Target: Cupin 2 conserved barrel domain protein from Thermodesulfobium

Target sequence: MAKIGNSFEVENKKMEVDGAKGASIRWLITPEDGAPNFAMRMITIEPNGQSPAHSHDFEHEMFVLEGEATVVSDNSETKVSEGSFIFIKPGEFHTVKNTGTKVCRFLCMVPNYSIK

Starting minibinder: GSRRKRELLAEVEEILAEPKPLLALARLHKILRDDPRYFSAGEMREMIEAARRRYPELPPSTFDSVYRLLERKERQ

Predicted structure:
Amino acid sequence: MAKIGNSFEVENKKMEVDGAKGASIRWLITPEDGAPNFAMRMITIEPNGQSPAHSHDFEHEMFVLEGEATVVSDNSETKVSEGSFIFIKPGEFHTVKNTGTKVCRFLCMVPNYSIK
Amino acid sequence: GSRRKRELLAEVEEILAEPKPLLALARLHKILRDDPRYFSAGEMREMIEAARRRYPELPPSTFDSVYRLLERKERQ
């Protein structure tokens, strides 16, 4: 049976990791649902918030659903908005900052092996 | 060689003057990830510590990724 739902009905969990500020996550599709390859998450970042600033050995594939943000990666800062897609390669230092005045929401897919 | 190292050291000085802390750290991380062969572990540690002093507003854990690069260098 297909898993079909509304993302806003999924529990929004505050990110408690160091370096995250005003950031929260909804786990929309996970390995527990039977997804064998990657998980789908929706990230919400409040104004002046940010995702963790770090690097790791897996990639991110992201798509901005709502709002605006600034992606810091390697040697650049890039503004993104609704409809922007973002690929973070393994090993790249990165963070997503909400430099706007409204919430920013984006989808973020990560490979299952990244989930510990 | 030595010309490339001098260029990278000049870039580190520019990085430490960068007013945007996360951009500075991202730039430093890229240098240490891509060109570690030009620096001793001691030099890498000094660069990371200088960045920590320059950007005290960054949470200490923000530097975990550059310290992992240093640990990798120390094992070589």
């Amino acid at each position: 049976m297909a898993k079909i739902g509304n993302s806003f009905e999924v529990e929004n969990k505050k990110m408690e990791v160091d370096g995250a500020k005003g950031a929260s996550i909804r786990w929309l599709i996970t390995p527990e649902d039977g997804a064998p390859n990657f998980a789908m998450r929706m990230i919400t970042i409040e104004p002046n918030g940010q995702s963790p600033a770090h690097s790791h050995d897996f990639e991110h594939e992201m798509f901005v659903l709502e709002g605006e943000a600034t992606v810091v990666s390697d040697n650049s800062e890039t503004k993104v908005s609704e409809g922007s897609f973002i690929f973070i390669k393994p090993g790249e230092f990165h963070t997503v900052k909400n430099t706007g005045t409204k919430v920013c929401r984006f989808l973020c897919m990560v490979p299952n092996y990244s989930i510990k | 060689g030595s010309r490339r190292k001098r260029e990278l050291l000049a870039e580190v000085e520019e990085i430490l003057a960068e007013p945007k802390p996360l951009l500075a750290l991202a730039r430093l991380h890229k240098i240490l990830r891509d060109d570690p062969r030009y620096f001793s572990a001691g030099e890498m540690r000094e660069m990371i510590e200088a960045a920590r002093r320059r950007y005290p507003e960054l949470p200490p854990s923000t530097f975990d990724s550059v310290y992992r690069l240093l640990e990798r260098k120390e094992r070589q």

Every structure here is a prediction, and every binding outcome is inferred from those structures rather than measured.

## Trial 1: K30F

What does K30F do to predicted affinity for the target? It lowers it sharply. In the starting design, our first template, K30 in helix 2 rests against the target's D74. With phenylalanine there, the binder has no reliable modelled pose. A rigid, uncharged ring is probably a poor substitute for a flexible, positive side chain beside an aspartate. The template stays as it is.

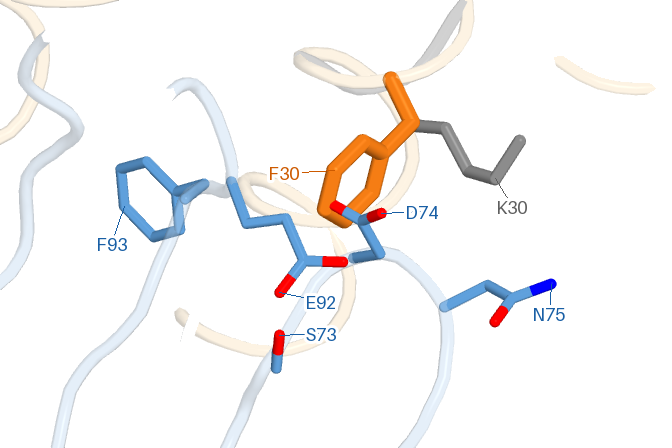
K30F laid onto the template's pose near target D74, N75 and F93, with the old side chain gray, the new one orange and target residues blue. Here and below, any dashes link polar atoms that lie close in one sampled model; some don't hold up in repeat predictions, and the text doesn't count them.

## Trial 2: L22Y

How would you describe the impact of L22Y on predicted binding? Positive, most likely. L22, in helix 2, touches only the target's K97. Tyrosine keeps that contact, spreads across target Q50, A53, V72 and T95, and hydrogen-bonds to Q50. A broad ring with a polar tip seems well suited to this mixed polar and nonpolar patch. The variant becomes the template.

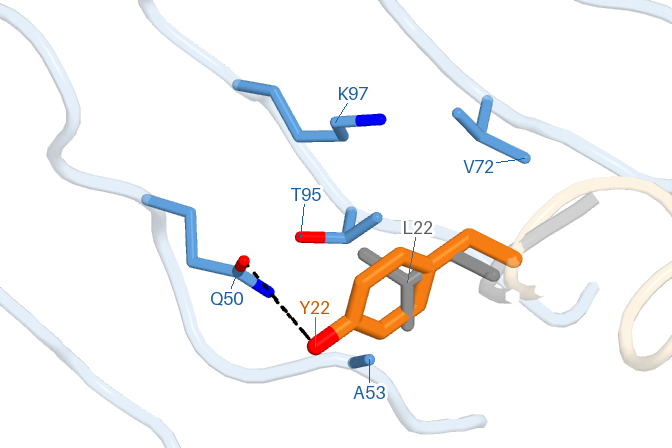
L22Y with target Q50, A53, V72, T95 and K97.

## Trial 3: K30R

Suppose we introduce K30R: what happens to binding? It is predicted to stay put. Arginine keeps lysine's contact with target D74 and also reaches target N75, forming a hydrogen bond. Preserving a long, positive side chain may explain why this edit is tolerated where phenylalanine is not, but the extra bond brings no clear gain. The template keeps K30.

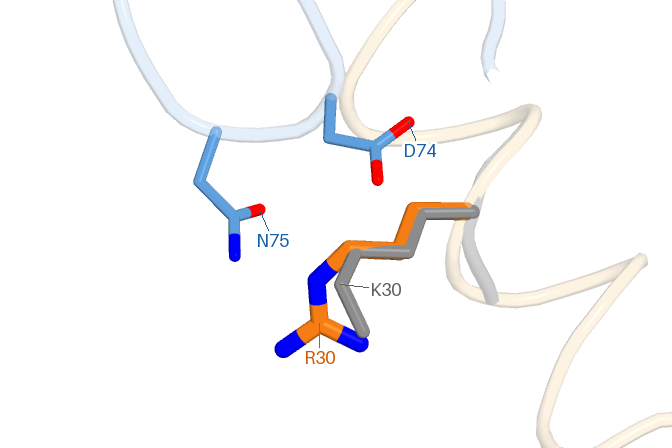
K30R beside target D74 and N75.

## Trial 4: A26I

Does the A26I variant bind more tightly or more loosely than the template? Far more loosely, by prediction. A26, in helix 2, lies against the target's D74 and F93, and the isoleucine variant cannot be placed on the target with confidence. The likely reason is crowding, with a branched side chain forced into a space that suits a methyl group. A26 stays.

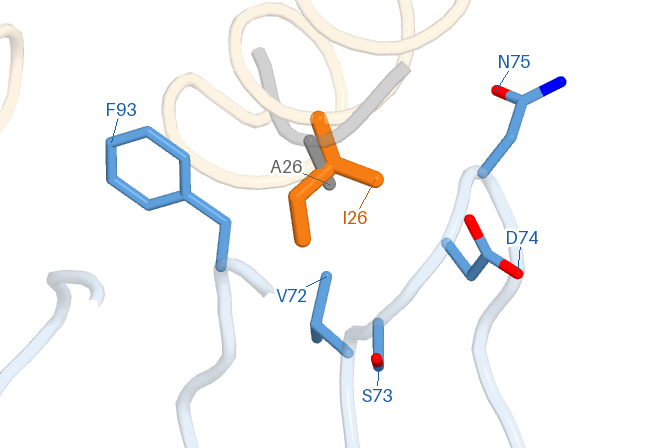
A26I among target V72, S73, D74, N75 and F93.

## Trial 5: K20S+T62V

Would K20S+T62V disrupt binding? No, the pair is predicted to enhance it, and becomes part of the template. At loop position 20, a salt bridge to target E77 gives way to a hydrogen bond from serine. In helix 4, T62 only grazes target A53 and F93, whereas valine settles against target D18 and A53. Replacing a hydroxyl with a methyl may improve that fit, but neither edit is tested alone, so neither can take the credit.

Elsewhere, binder Y22 loses its contact with target K97, and binder D64 now sits close to target D18, pairing two negative charges.

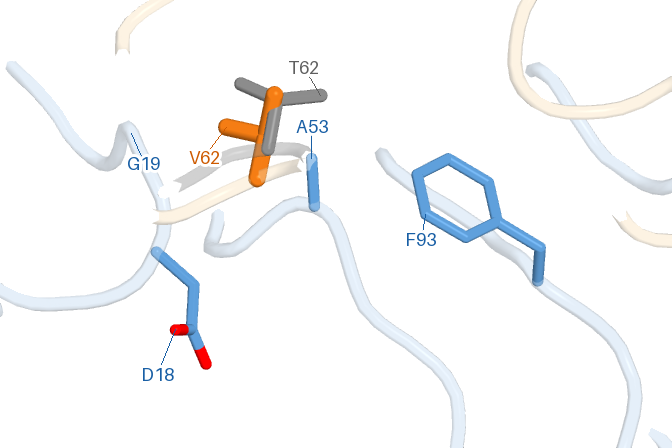
T62V with target D18, G19, A53 and F93.

## Trial 6: D64R

Is D64R expected to improve, impair or maintain binding? It likely improves it. In helix 4, the like-charge encounter with target D18 becomes a salt bridge, and binder S61 gains a hydrogen bond to the backbone of target G19. Turning a repulsion into an attraction is the most plausible source of the gain. R64 joins the template.

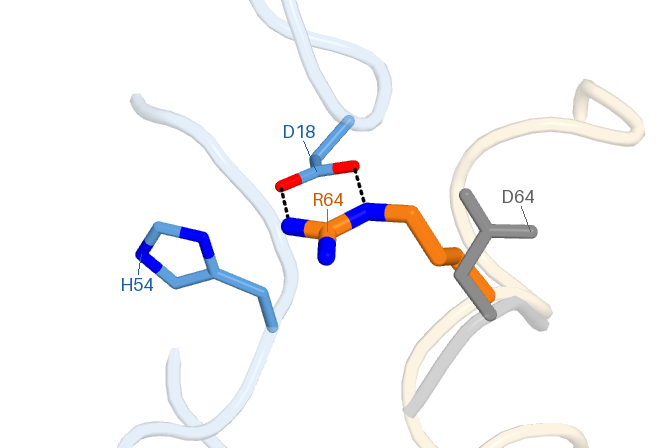
D64R near target D18 and H54.

## Trial 7: R33E

What does R33E do to predicted affinity? It lowers it greatly. R33, in helix 2, forms a salt bridge with target D74, and both touches target G91 and hydrogen-bonds to its backbone. The glutamate variant has no dependable pose. Glutamate cannot donate that hydrogen bond and would face D74 with a like charge, which probably explains the loss. The template keeps R33.

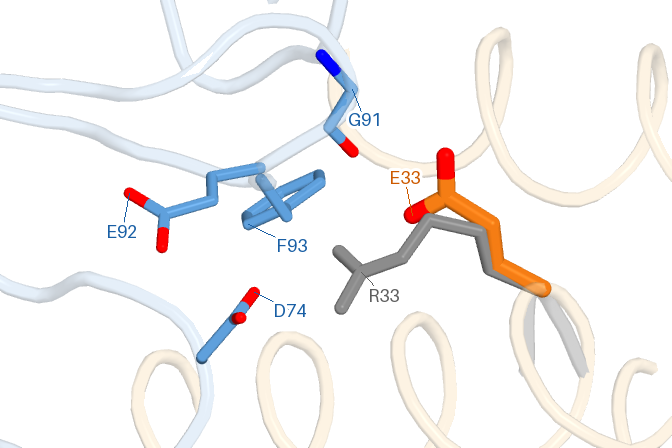
R33E laid onto the template's pose, with target D74, G91, E92 and F93.

## Trial 8: L23N+H29L

How would you describe the impact of L23N+H29L on predicted binding? Strongly negative, most likely. Both positions are in helix 2: L23 lies along target N75, S76 and E77, while H29 touches target S55 and F93 and hydrogen-bonds to S55. With both replaced, no convincing pose emerges. Asparagine offers less nonpolar surface and leucine cannot make histidine's hydrogen bond, so either edit could be responsible. Neither is kept.

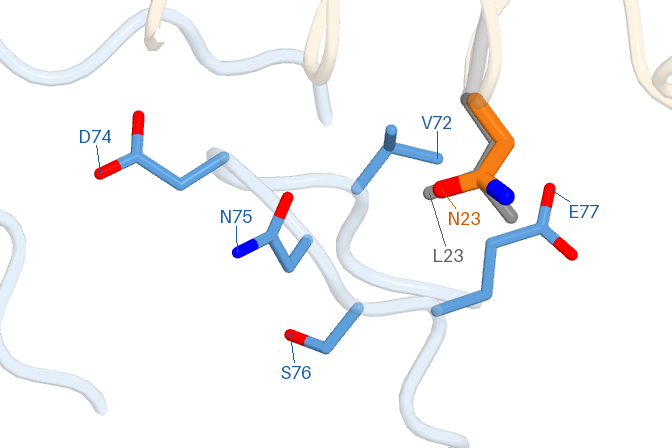
L23N laid onto the template's pose, with target V72, D74, N75, S76 and E77.

## Trial 9: K30R

Suppose we introduce K30R on the current template: what happens to binding? Again it is predicted to stay put. Here K30 already touches both D74 and N75 of the target. Arginine adds a hydrogen bond to N75, while binder R27 loses its own contact with that residue, so the two changes may offset each other. K30 remains.

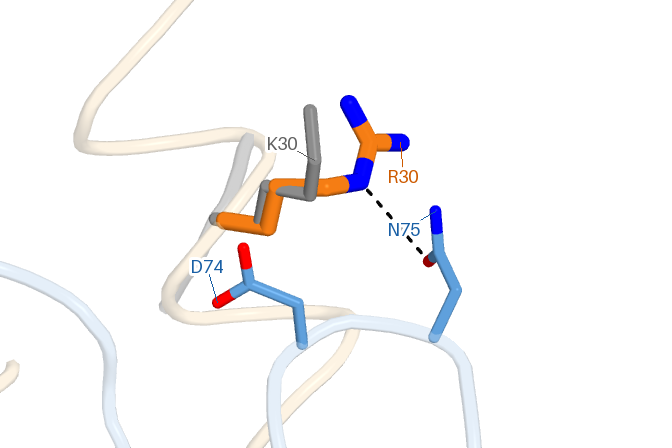
K30R with target D74 and N75.

## Trial 10: P36G

Does the P36G variant bind more tightly or more loosely than the template? Neither; it is expected to bind about as well. Position 36 is in a binder loop, and neither proline nor glycine makes lasting contact with the target. Any flexibility that glycine adds seems not to matter to the interface. The template is unchanged.

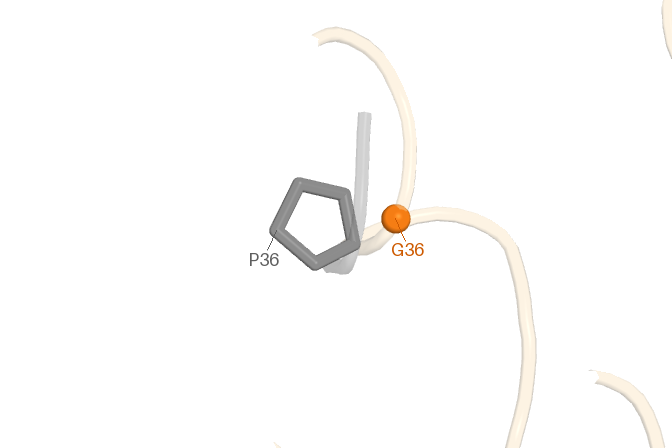
P36G, with no target residue close enough to draw.

## Trial 11: P19K

Would P19K disrupt binding? No, predicted binding looks undisturbed. This loop position is next to binder S20, which bonds to target E77, yet neither proline nor lysine engages the target consistently. The new positive charge apparently finds no partner, and the edit is not carried forward.

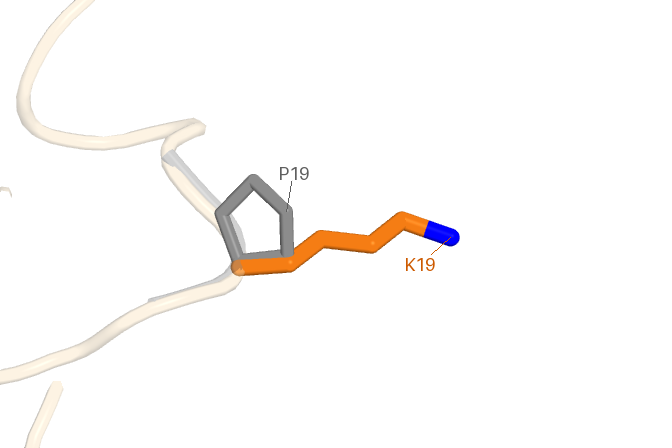
P19K, with no target residue within drawing range.

## Trial 12: G42R

Is G42R expected to improve, impair or maintain binding? It likely maintains it. Position 42, in helix 3, makes no persistent target contact before or after the edit, which probably explains why so large a change in size and charge has so little effect. The template keeps G42.

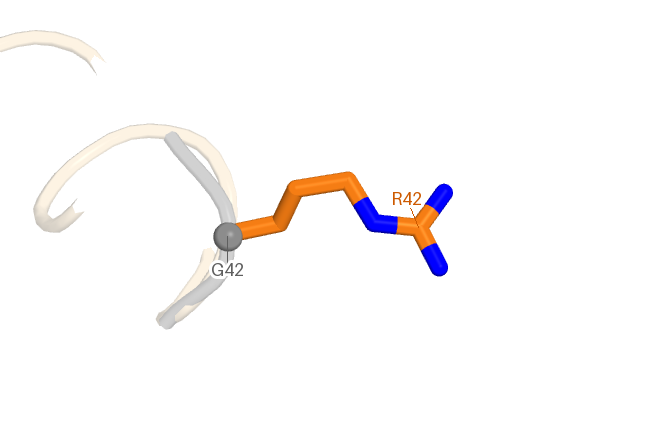
G42R, with no target residue near enough to show.

## Trial 13: S65Q

What does S65Q do to predicted affinity? It lowers it substantially. S65, in helix 4, nestles against target H54 and F93 and hydrogen-bonds to the backbone of target S55. Glutamine still touches H54 and F93 and bonds to S55, but no longer to its backbone.

Binder V62 gains contact with target D18, while H29 stops resting against target S55 and S61 loses its bond to target G19. The longer side chain probably nudges a close-fitting region out of place. S65 stays.

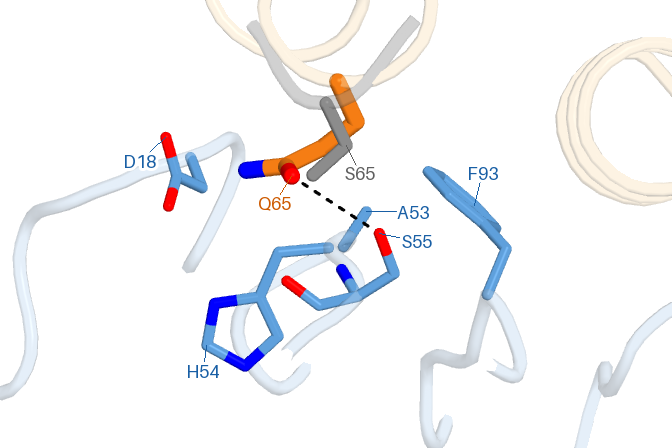
S65Q among target D18, A53, H54, S55 and F93.

## Trial 14: Y22H+S61V

How would you describe the impact of Y22H+S61V on predicted binding? Very negative, most likely. Histidine at 22 keeps the hydrogen bond to target Q50 and the contacts with V72 and T95, but no longer lies against Q50 or A53. Valine at 61, in helix 4, trades the bond to target G19 for contact with target D18. Binder K30 also loses touch with target N75. The smaller ring and the missing hydroxyl at 61 could each contribute, and this trial cannot separate them. Both edits are dropped.

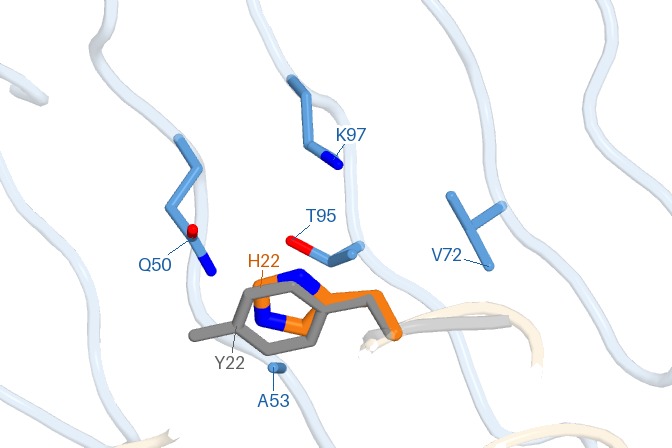
Y22H with target Q50, A53, V72, T95 and K97.

## Trial 15: S61P

Suppose we introduce S61P: what happens to binding? It is predicted to hold steady. Like valine, proline gives up the hydrogen bond to target G19 and touches target D18 instead. That bond therefore looks dispensable, which casts suspicion on Y22H in the previous trial, though valine and proline need not behave alike. The template keeps S61.

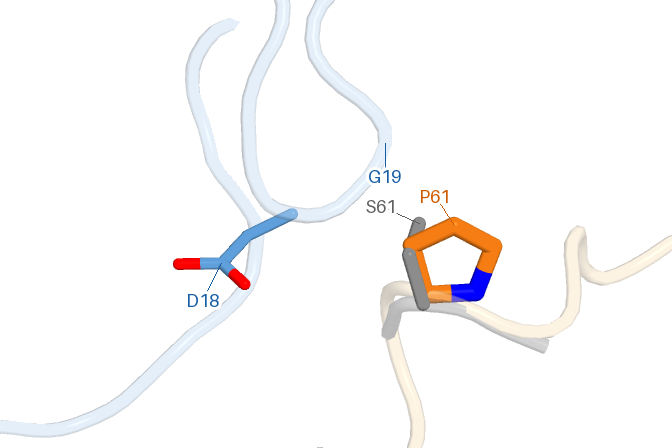
S61P beside target D18 and G19.

## Trial 16: G42R+V66F

Does the G42R+V66F variant bind more tightly or more loosely than the template? More loosely, by prediction. R42 again has no lasting target contact, and since G42R alone is neutral, V66F is the likely cause.

V66, in helix 4, has no regular partner on the target, whereas phenylalanine reaches target F93. Binder V62 also meets F93, and S61 shifts its hydrogen bond from target G19 to D18. However, binder A26 loses contact with F93, and H29 no longer rests against target S55. The added ring seems to displace useful packing by helix 2. Neither edit is kept.

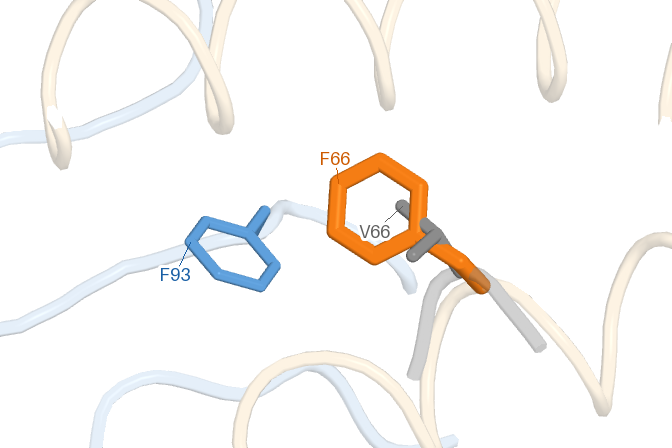
V66F next to target F93.

## Trial 17: R33G+V62A

Would R33G+V62A disrupt binding? Yes, predicted binding is severely disrupted, and the pose becomes uncertain. Glycine removes the side chain that links position 33 to target D74 and G91, and may also loosen helix 2. Alanine shortens the side chain that meets target A53. The loss fits the sensitivity of position 33 seen with R33E, but a share for V62A cannot be excluded. The template is unchanged.

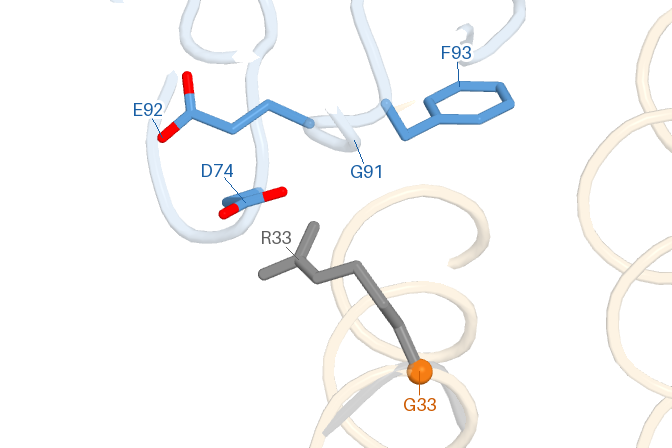
R33G laid onto the template's pose, with target D74, G91, E92 and F93.

## Trial 18: L25I+H29F

Is L25I+H29F expected to improve, impair or maintain binding? It likely impairs it, and by a wide margin. In helix 2, isoleucine at 25 still touches target F93. Phenylalanine at 29 keeps contact with target S55 and F93 but cannot hydrogen-bond to S55.

Binder Y22 regains target K97, while R33 stops resting against target G91, S61 loses its bond to target G19, and S65 loses target H54. The missing histidine bond is a plausible cause, although the altered shape at 25 may also matter. Neither edit is kept.

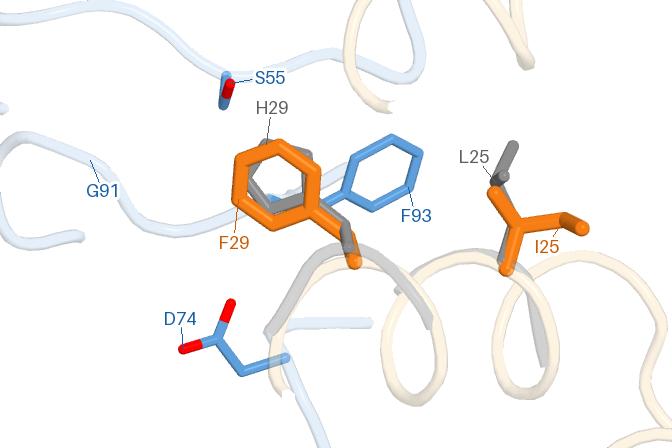
L25I+H29F with target S55, D74, G91 and F93.

## What this target wants from a binder

The best design is the template from trial 6, carrying K20S+L22Y+T62V+D64R. Its modelled interface is confident, and it is predicted to bind far better than the starting design.

Final sequence: GSRRKRELLAEVEEILAEPSPYLALARLHKILRDDPRYFSAGEMREMIEAARRRYPELPPSVFRSVYRLLERKERQ

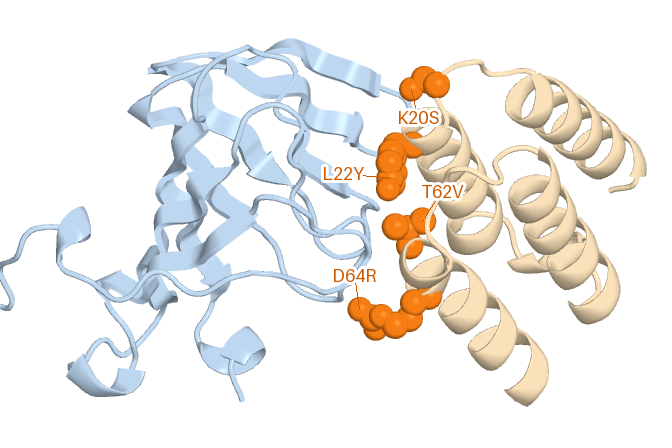
The whole final complex, with the target pale blue, the binder pale orange and side chains that differ from the start as orange spheres.

The predictions favor an interface carried by helices 2 and 4. In helix 2, they favor tyrosine at 22 to cover the target patch of Q50, A53, V72 and T95, a small alanine at 26, lysine or arginine at 30, and arginine at 33 to engage target D74 and G91. Leucines at 23 and 25 and a hydrogen-bonding histidine at 29 are worth retaining, though they are only tested in paired edits.

In helix 4, the predictions favor arginine at 64 opposite target D18 and a small serine at 65 that can reach the backbone of target S55. Valine at 62 and serine at loop position 20 are supported as a pair. Position 61 accepts serine or proline, and the edits tried at 19, 36 and 42 make little difference.

The predictions argue against negative charge facing target D18 or D74, an aromatic ring at 30, and extra bulk at 26, 65 and probably 66, around target F93. A new contact appears most useful when it leaves the neighboring packing in place.